# Substitutions in a minibinder against a RecX family regulator

The target was the RecX family transcriptional regulator from an Alphaproteobacteria bacterium.

Target sequence: MGQSKHKEEQTPVNRQRRESRKSETGKKRLPRRITESYLHNSGLFYLQRFSASKAHFKRVMMRKVKRSCAAHTDQDFETCRALVEKLAERFEGSGLLNDALFARGLALSLRRQGRSRKAIFAKMTERGLKAEQIEVALERLSEEYGTDDREEEREAALRFARKRRLGPYRRGGAGASDPSVLKKELGAFARAGFSYETARGILLAENDEDALF

Starting binder sequence: MSPLMIRIIGLLIQALMEMAEAKRAGKDNSPKYKRLEQRAKDHIETLKRLASGVGNDDDDDDEP

Structure prediction before any mutation:
Amino acid sequence: MGQSKHKEEQTPVNRQRRESRKSETGKKRLPRRITESYLHNSGLFYLQRFSASKAHFKRVMMRKVKRSCAAHTDQDFETCRALVEKLAERFEGSGLLNDALFARGLALSLRRQGRSRKAIFAKMTERGLKAEQIEVALERLSEEYGTDDREEEREAALRFARKRRLGPYRRGGAGASDPSVLKKELGAFARAGFSYETARGILLAENDEDALF
Amino acid sequence: MSPLMIRIIGLLIQALMEMAEAKRAGKDNSPKYKRLEQRAKDHIETLKRLASGVGNDDDDDDEP
Repeated sequence: MGQSKHKEEQTPVNRQRRESRKSETGKKRLPRRITESYLHNSGLFYLQRFSASKAHFKRVMMRKVKRSCAAHTDQDFETCRALVEKLAERFEGSGLLNDALFARGLALSLRRQGRSRKAIFAKMTERGLKAEQIEVALERLSEEYGTDDREEEREAALRFARKRRLGPYRRGGAGASDPSVLKKELGAFARAGFSYETARGILLAENDEDALF
Repeated sequence: MSPLMIRIIGLLIQALMEMAEAKRAGKDNSPKYKRLEQRAKDHIETLKRLASGVGNDDDDDDEP
């Protein structure tokens, strides 16, 4: 991640600026009014610190619009929404927003964390990507590494089991002879988004090589 | 220099190189060339904004 914004230490200018932004009651500070320049700068500041899909970026900017319009009721909400749409289109056209690039990086990061395909899909959808974009990103990642979906899913499940000390990684090394232990561990895999067949294959394995089958 | 600024400088250079190639090919009045010009102008404006500083108090609670 690149540079992040750091507020300067308390200075006379910063303290004075903060005080001048208080309402007459002195109880709270009003959000900034929405202008094209404000949204542009706020959008750039967001992208300096975070990656985003176009849809997620718009949601972030719209949250700022909603707060501002609630505080400044004379502002026309639809005009402000149109400014956000215009900004997102401009950033996409110039390459500052690139869903394909964002999707690839996120999918790779999540796979490295040992996430199931189901969990990856859920997270990427939450981040504003559509199913088609997610499928393309995962397919291209598989092509880059020369792997298929089943192979990748088992590798992720093994990483999950290793981190949680399940199945072949359980302390004591015992197999799943206790039904209550097996049930508990199957539940852990299910909550992580792994299929029963994948989980069973790993939990009943005697060692790493057996689990890879 | 921030990773975003580096990326924008790269995009600007690419647009300028494509414009130079189009001009050598006699295509500097094409719609594609005009789009490249606008893109280059947008990148220069973005670099100026980043150099002057962006962000404000309203951005303090931003999340990934």

Every structure and effect reported here came from computational prediction of the complex, and none was measured.

## Design 1: p.Asp62Glu

In the starting binder, which served as the first template, Asp62 of the C-terminal tail lay against target Tyr46 and Arg49 and formed salt bridges with target Arg49 and Lys64. Once p.Asp62Glu was made, the binder was predicted to grip the target far more loosely than the template did.

Glu62 found no stable partner, the binder shifted, and its Asp58 left target Pro31 and Arg32. Since the charge was unchanged, the extra methylene probably put the carboxylate out of register.

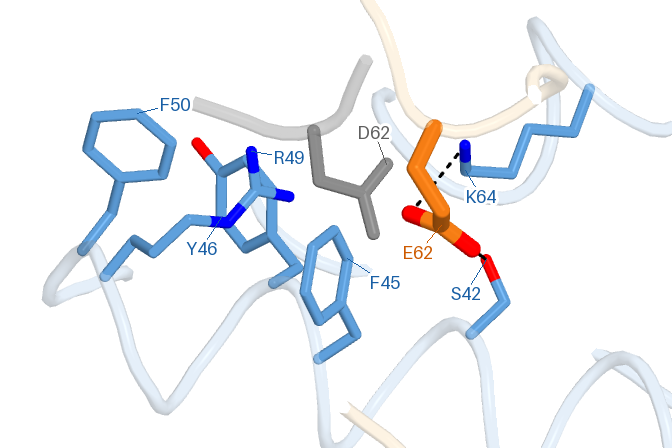
Binder p.Asp62Glu, with the old side chain gray, the new one orange, and target residues including Tyr46, Arg49 and Lys64 blue. In every panel, a dashed line is a polar contact in that particular model; the text goes by what most predictions agree on, which may be fewer bonds.

## Design 2: p.Asp58Tyr

Binder Asp58, also in the tail, rested on target Pro31 and Arg32 and hydrogen-bonded to the Arg32 backbone, while its own backbone bonded to target Arg67. The takeaway for p.Asp58Tyr was that predicted binding deteriorated.

Tyr58 settled on target Phe45 instead, and binder Asp59 lost target Ser42. The ring may have drawn the tail away from its polar partners.

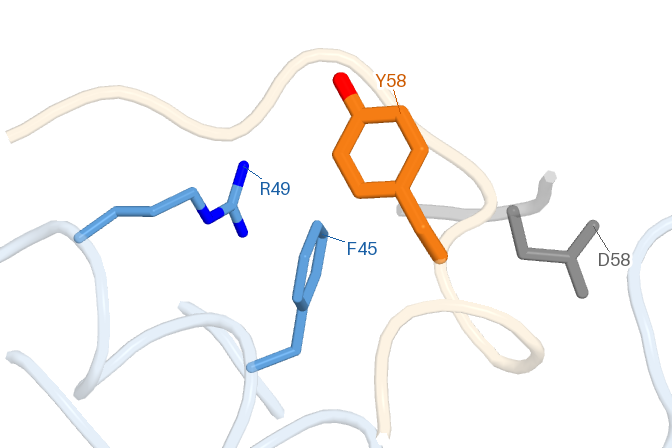
Binder p.Asp58Tyr near target Phe45 and Arg49, with the old binder overlaid on the new pose.

## Design 3: p.Glu63Met

The backbone of binder Glu63, the tail's penultimate residue, hydrogen-bonded to target Tyr46. In the model, p.Glu63Met rendered the binder less sticky toward the target.

The Met63 backbone bonded to target Arg63 instead. The tail gained salt bridges to target Arg29 and Arg67, but binder Asp58 lost target Pro31 and its bond to Arg32, and binder Asp62 no longer lay against target Arg49. A hydrophobic side chain here seemed to favor a poorer path for the tail.

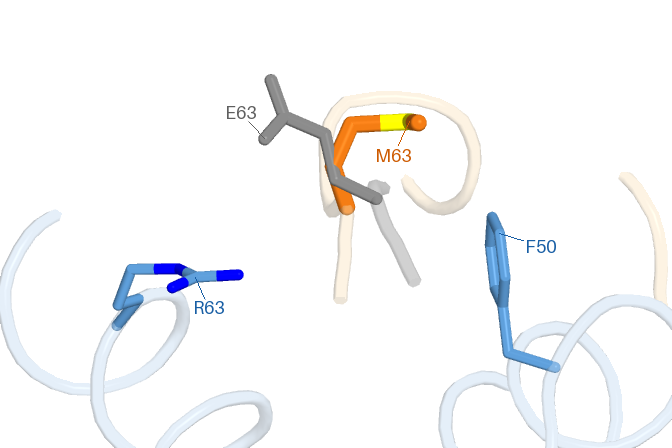
Binder p.Glu63Met with target Phe50 and Arg63.

## Design 4: p.Glu63Leu

Branched leucine replaced the same binder glutamate, whose backbone held target Tyr46. With p.Glu63Leu in place, the computed grip was looser than the template's.

Leu63 only grazed target Tyr46 and Arg63. Binder Pro64 gained a backbone hydrogen bond to target His56, but binder Asp58 came away from target Pro31 and Arg32. As with methionine, rearrangement of the tail was the likely cost.

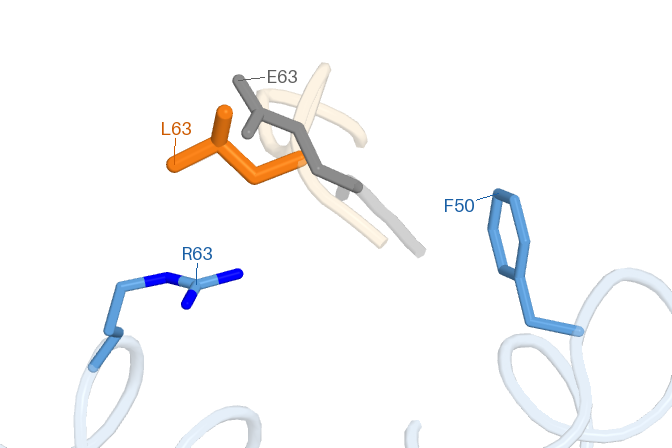
Binder p.Glu63Leu with target Phe50 and Arg63.

## Design 5: p.Asp59Val

In the binder's tail, Asp59 sat against target Ser42 and Phe45, hydrogen-bonded to that serine and paired with target Lys64. For p.Asp59Val, the upshot was a decline in predicted binding.

Val59 merely brushed target Arg29 and Arg67. Valine can form neither a salt bridge nor a side-chain hydrogen bond, and new bonds from its neighbors to target Arg29 and Tyr38 apparently did not compensate.

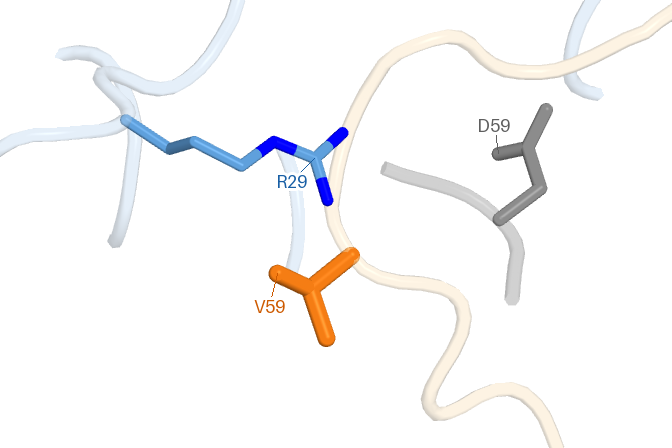
Binder p.Asp59Val near target Arg29, with the old binder overlaid on the new pose.

## Design 6: p.Gly55Asp

Binder Gly55, early in the tail, made only glancing contact with target Asn41 and Phe45. As modelled, p.Gly55Asp left the binder about as sticky as before, and the template was retained.

Asp55 leaned on target Phe45. A carboxylate gains little from an aromatic neighbor, which may explain why the closer contact brought no benefit.

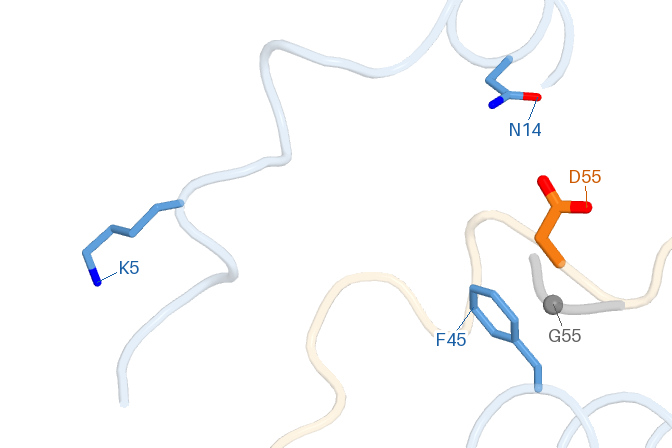
Binder p.Gly55Asp with target Lys5, Asn14 and Phe45.

## Design 7: p.Asp57Lys

This substitution reversed the charge of binder Asp57, a tail residue that lay against target Arg29 in a salt bridge. Once p.Asp57Lys was made, the binder was predicted to grip more tightly, and this design became the template.

Lys57 sat near the like charge of target Arg29. Binder Asp59 gained a hydrogen bond to target Tyr38, while the tail lost some packing against target Pro31, Arg32 and Ser42. These contacts did not readily explain the gain.

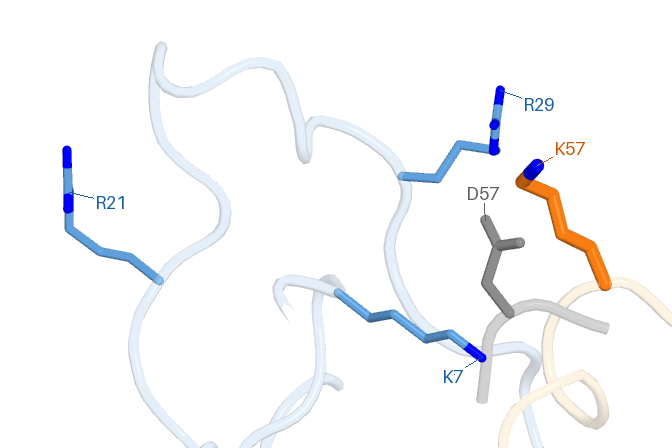
Binder p.Asp57Lys with target Lys7, Arg21 and Arg29.

## Design 8: p.Asp59Phe

In the new template, binder Asp59 hydrogen-bonded to target Tyr38 and Ser42, touched Phe45 and paired with Lys64. The takeaway for p.Asp59Phe was that computed binding deteriorated sharply.

Phe59 lay against target Ser42 and Phe45 without the polar bonds. The binder moved, separating its Val54 from target Leu44 and its Asn56 from target Tyr38. Together with the valine result, this suggested that nonpolar contact could not replace the carboxylate.

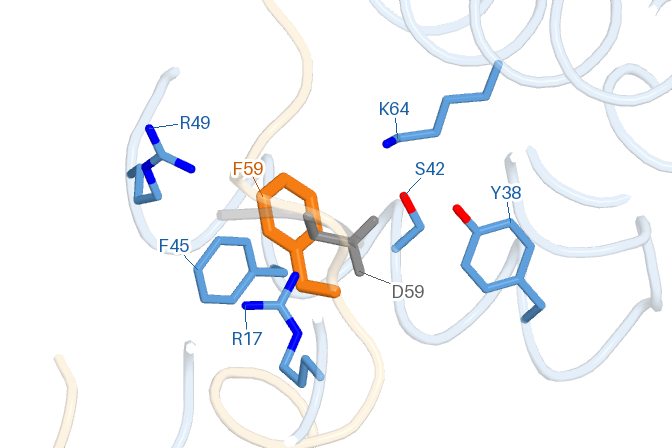
Binder p.Asp59Phe with target residues including Tyr38, Ser42, Phe45 and Lys64.

## Design 9: p.Asp61Pro

Binder Asp61, within the tail's acidic run, formed a salt bridge with target Arg67. In the prediction, p.Asp61Pro made the binder far less sticky.

Pro61 scarcely reached target Arg29 and Arg32. The binder repositioned, gaining helix contacts with target Arg90, Gly93 and Ser94 while its Val54 left target Phe45 and its Asn56 left target Tyr38. The lost charge, proline's rigid backbone or both could have been responsible.

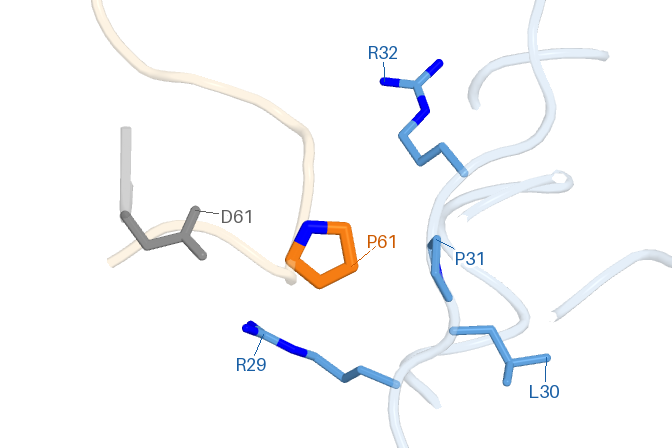
Binder p.Asp61Pro near target Arg29 through Arg32, with the old binder overlaid on the new pose.

## Design 10: p.Asn56Tyr

Asn56 in the binder's tail rested against target Tyr38. With p.Asn56Tyr, the binder was expected to hold the target far more loosely than the template did.

Tyr56 contacted target Tyr38 and Asn41, but the pose changed. Binder Asp58 traded the target Arg32 backbone for Tyr38 and Lys64, both partners of binder Asp59 in the template, and binder Val54 lost target Leu44. The larger ring probably pushed the tail out of register.

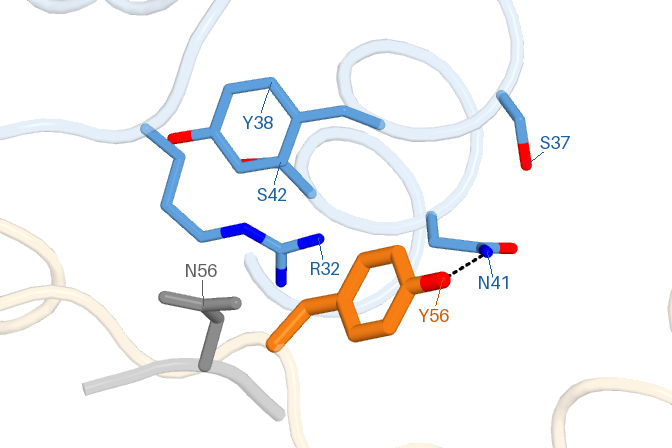
Binder p.Asn56Tyr with target residues including Tyr38 and Asn41.

## Design 11: p.His43Asn

His43, on the binder's second helix, lay against target Ser94 and hydrogen-bonded to its backbone. The upshot of p.His43Asn was improved predicted binding, and it joined p.Asp57Lys in the template.

Asn43 hardly touched target Ser94, but binder Arg39 now rested there and bonded to the target Gly93 backbone. Binder Arg49 gained a hydrogen bond to target Ser37, while binder Asn56 lost target Tyr38. The smaller side chain may have let its helix neighbors settle closer.

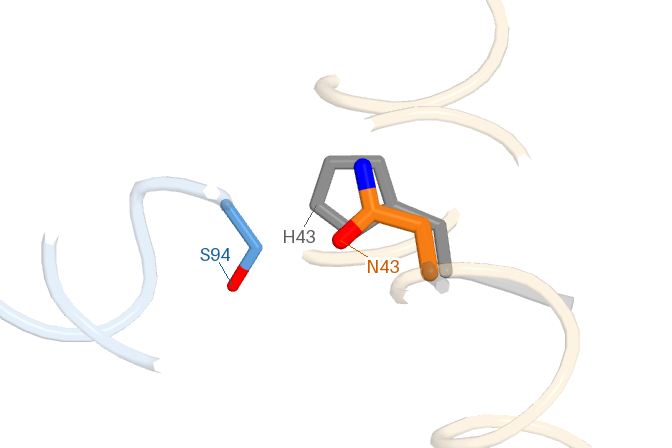
Binder p.His43Asn with target Ser94.

## Design 12: p.Glu63Lys

Binder Glu63 still held target Tyr46 through its backbone. The charge reversal p.Glu63Lys rendered the modelled binder neither appreciably more nor less sticky, and it was not carried forward.

Lys63 preserved that bond, and binder Asp58 gained a backbone bond to target Arg67. Set beside methionine and leucine on the earlier template, this suggested that polarity mattered more here than the sign of the charge.

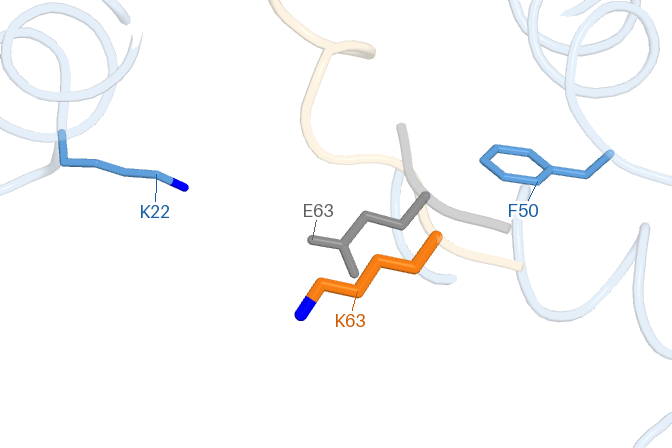
Binder p.Glu63Lys with target Lys22 and Phe50.

## Design 13: p.Asp60Asn

Binder Asp60, midway along the acidic run, only skimmed target Phe45. Once p.Asp60Asn was made, the predicted grip was far looser than the template's.

Asn60 hydrogen-bonded to target Tyr38 and Lys64, while binder Asp59 lost its bond to that tyrosine and paired with target Arg32. Binder Asp58 lost the target Arg32 backbone, and binder Val54 left target Phe45. The neutral amide may have competed for its neighbor's partners and so disrupted the tail.

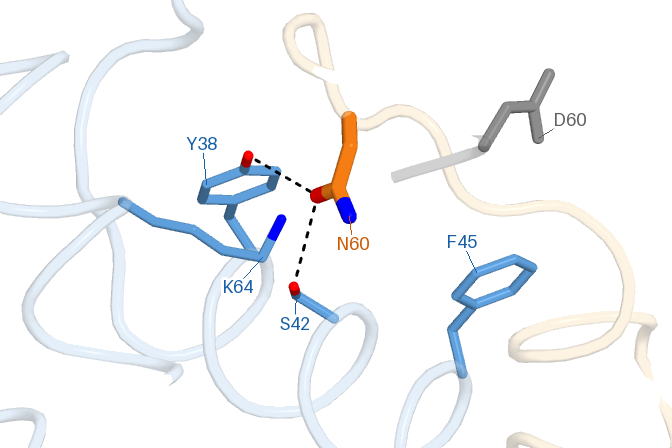
Binder p.Asp60Asn near target Tyr38, Ser42, Phe45 and Lys64, with the old binder overlaid on the new pose.

## Design 14: p.Thr46Asp

Thr46, on the binder's second helix, sat against target Leu44. The takeaway for p.Thr46Asp was that predicted binding improved, so the template took on this substitution too.

Asp46 kept that contact and added a hydrogen bond to target His40 and a salt bridge to target Arg90. Binder Asn43 bonded to the target Ser94 backbone, binder Arg49 bonded to target His40, and binder Asn56 regained target Tyr38. The carboxylate likely engaged polar partners that threonine had left unused.

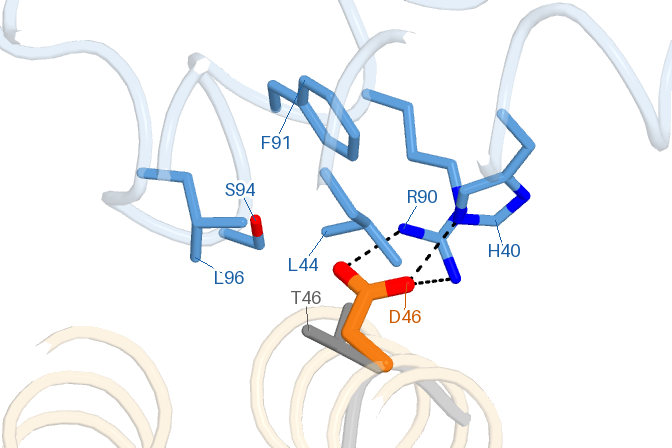
Binder p.Thr46Asp with target residues including His40, Leu44 and Arg90.

## Design 15: p.Lys57Ala

In this template, binder Lys57 lay along target Arg29. By prediction, p.Lys57Ala left the binder about equally sticky, and lysine stayed.

Ala57 made only faint contact with target Arg29, and binder Asp59 settled against target Ser42. The earlier gain at this position therefore may have come more from removing aspartate than from adding lysine.

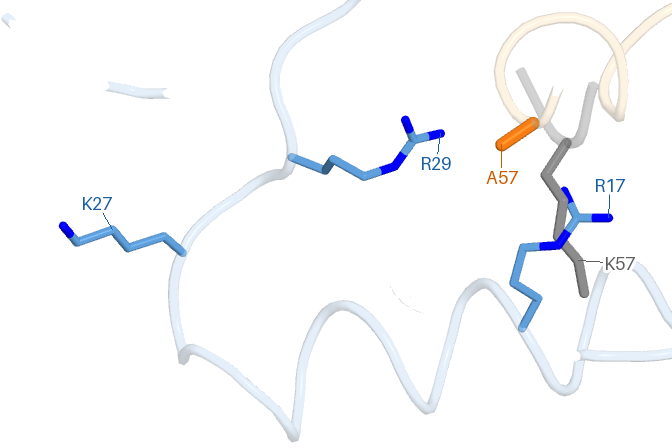
Binder p.Lys57Ala with target Arg17, Lys27 and Arg29.

## The p.His43Asn + p.Thr46Asp + p.Asp57Lys design

Design 14 was the best overall, with a confidently modelled interface and far better predicted binding than the starting binder.

Final binder sequence: MSPLMIRIIGLLIQALMEMAEAKRAGKDNSPKYKRLEQRAKDNIEDLKRLASGVGNKDDDDDEP

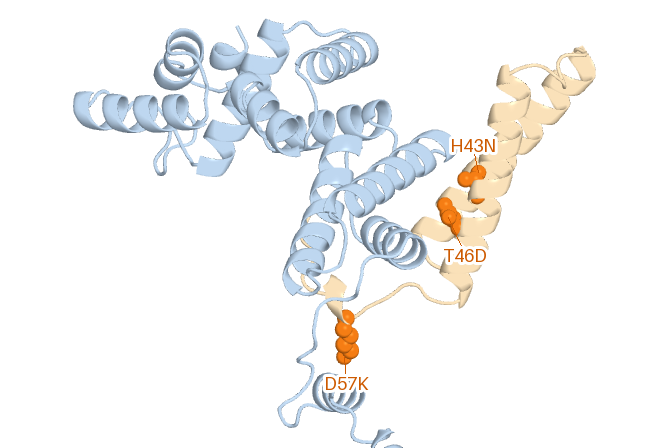
The final complex, with the target pale blue, the binder pale orange and the side chains that differ from the start as orange spheres.

The predictions favored a binder that covered the target's hydrophobic surface and bonded to its polar rim. Binder Leu4, Ile8, Leu11, Leu50 and Val54 covered target Leu44, Phe45, Leu47, Gly95 and Leu96, and binder Arg7, Arg39, Asp42 and Arg49 supplied polar bonds, although none of these positions was varied. On the second helix, asparagine was preferred to histidine at 43, and aspartate to threonine at 46, facing target His40 and Arg90.

In the binder's tail, the predictions favored keeping every aspartate from 58 to 62, with Asp59 facing target Tyr38, Ser42 and Lys64, and Asp62 facing target Arg49 and Lys64. Acid was not preferred everywhere: it added nothing at binder position 55, and 57 was better served by lysine, with alanine comparable. Binder position 63 accepted glutamate or lysine. The models disfavored aromatic rings at binder positions 56, 58 and 59, aliphatic side chains at 59 and 63, proline at 61, and even the conservative changes to asparagine at 60 and glutamate at 62.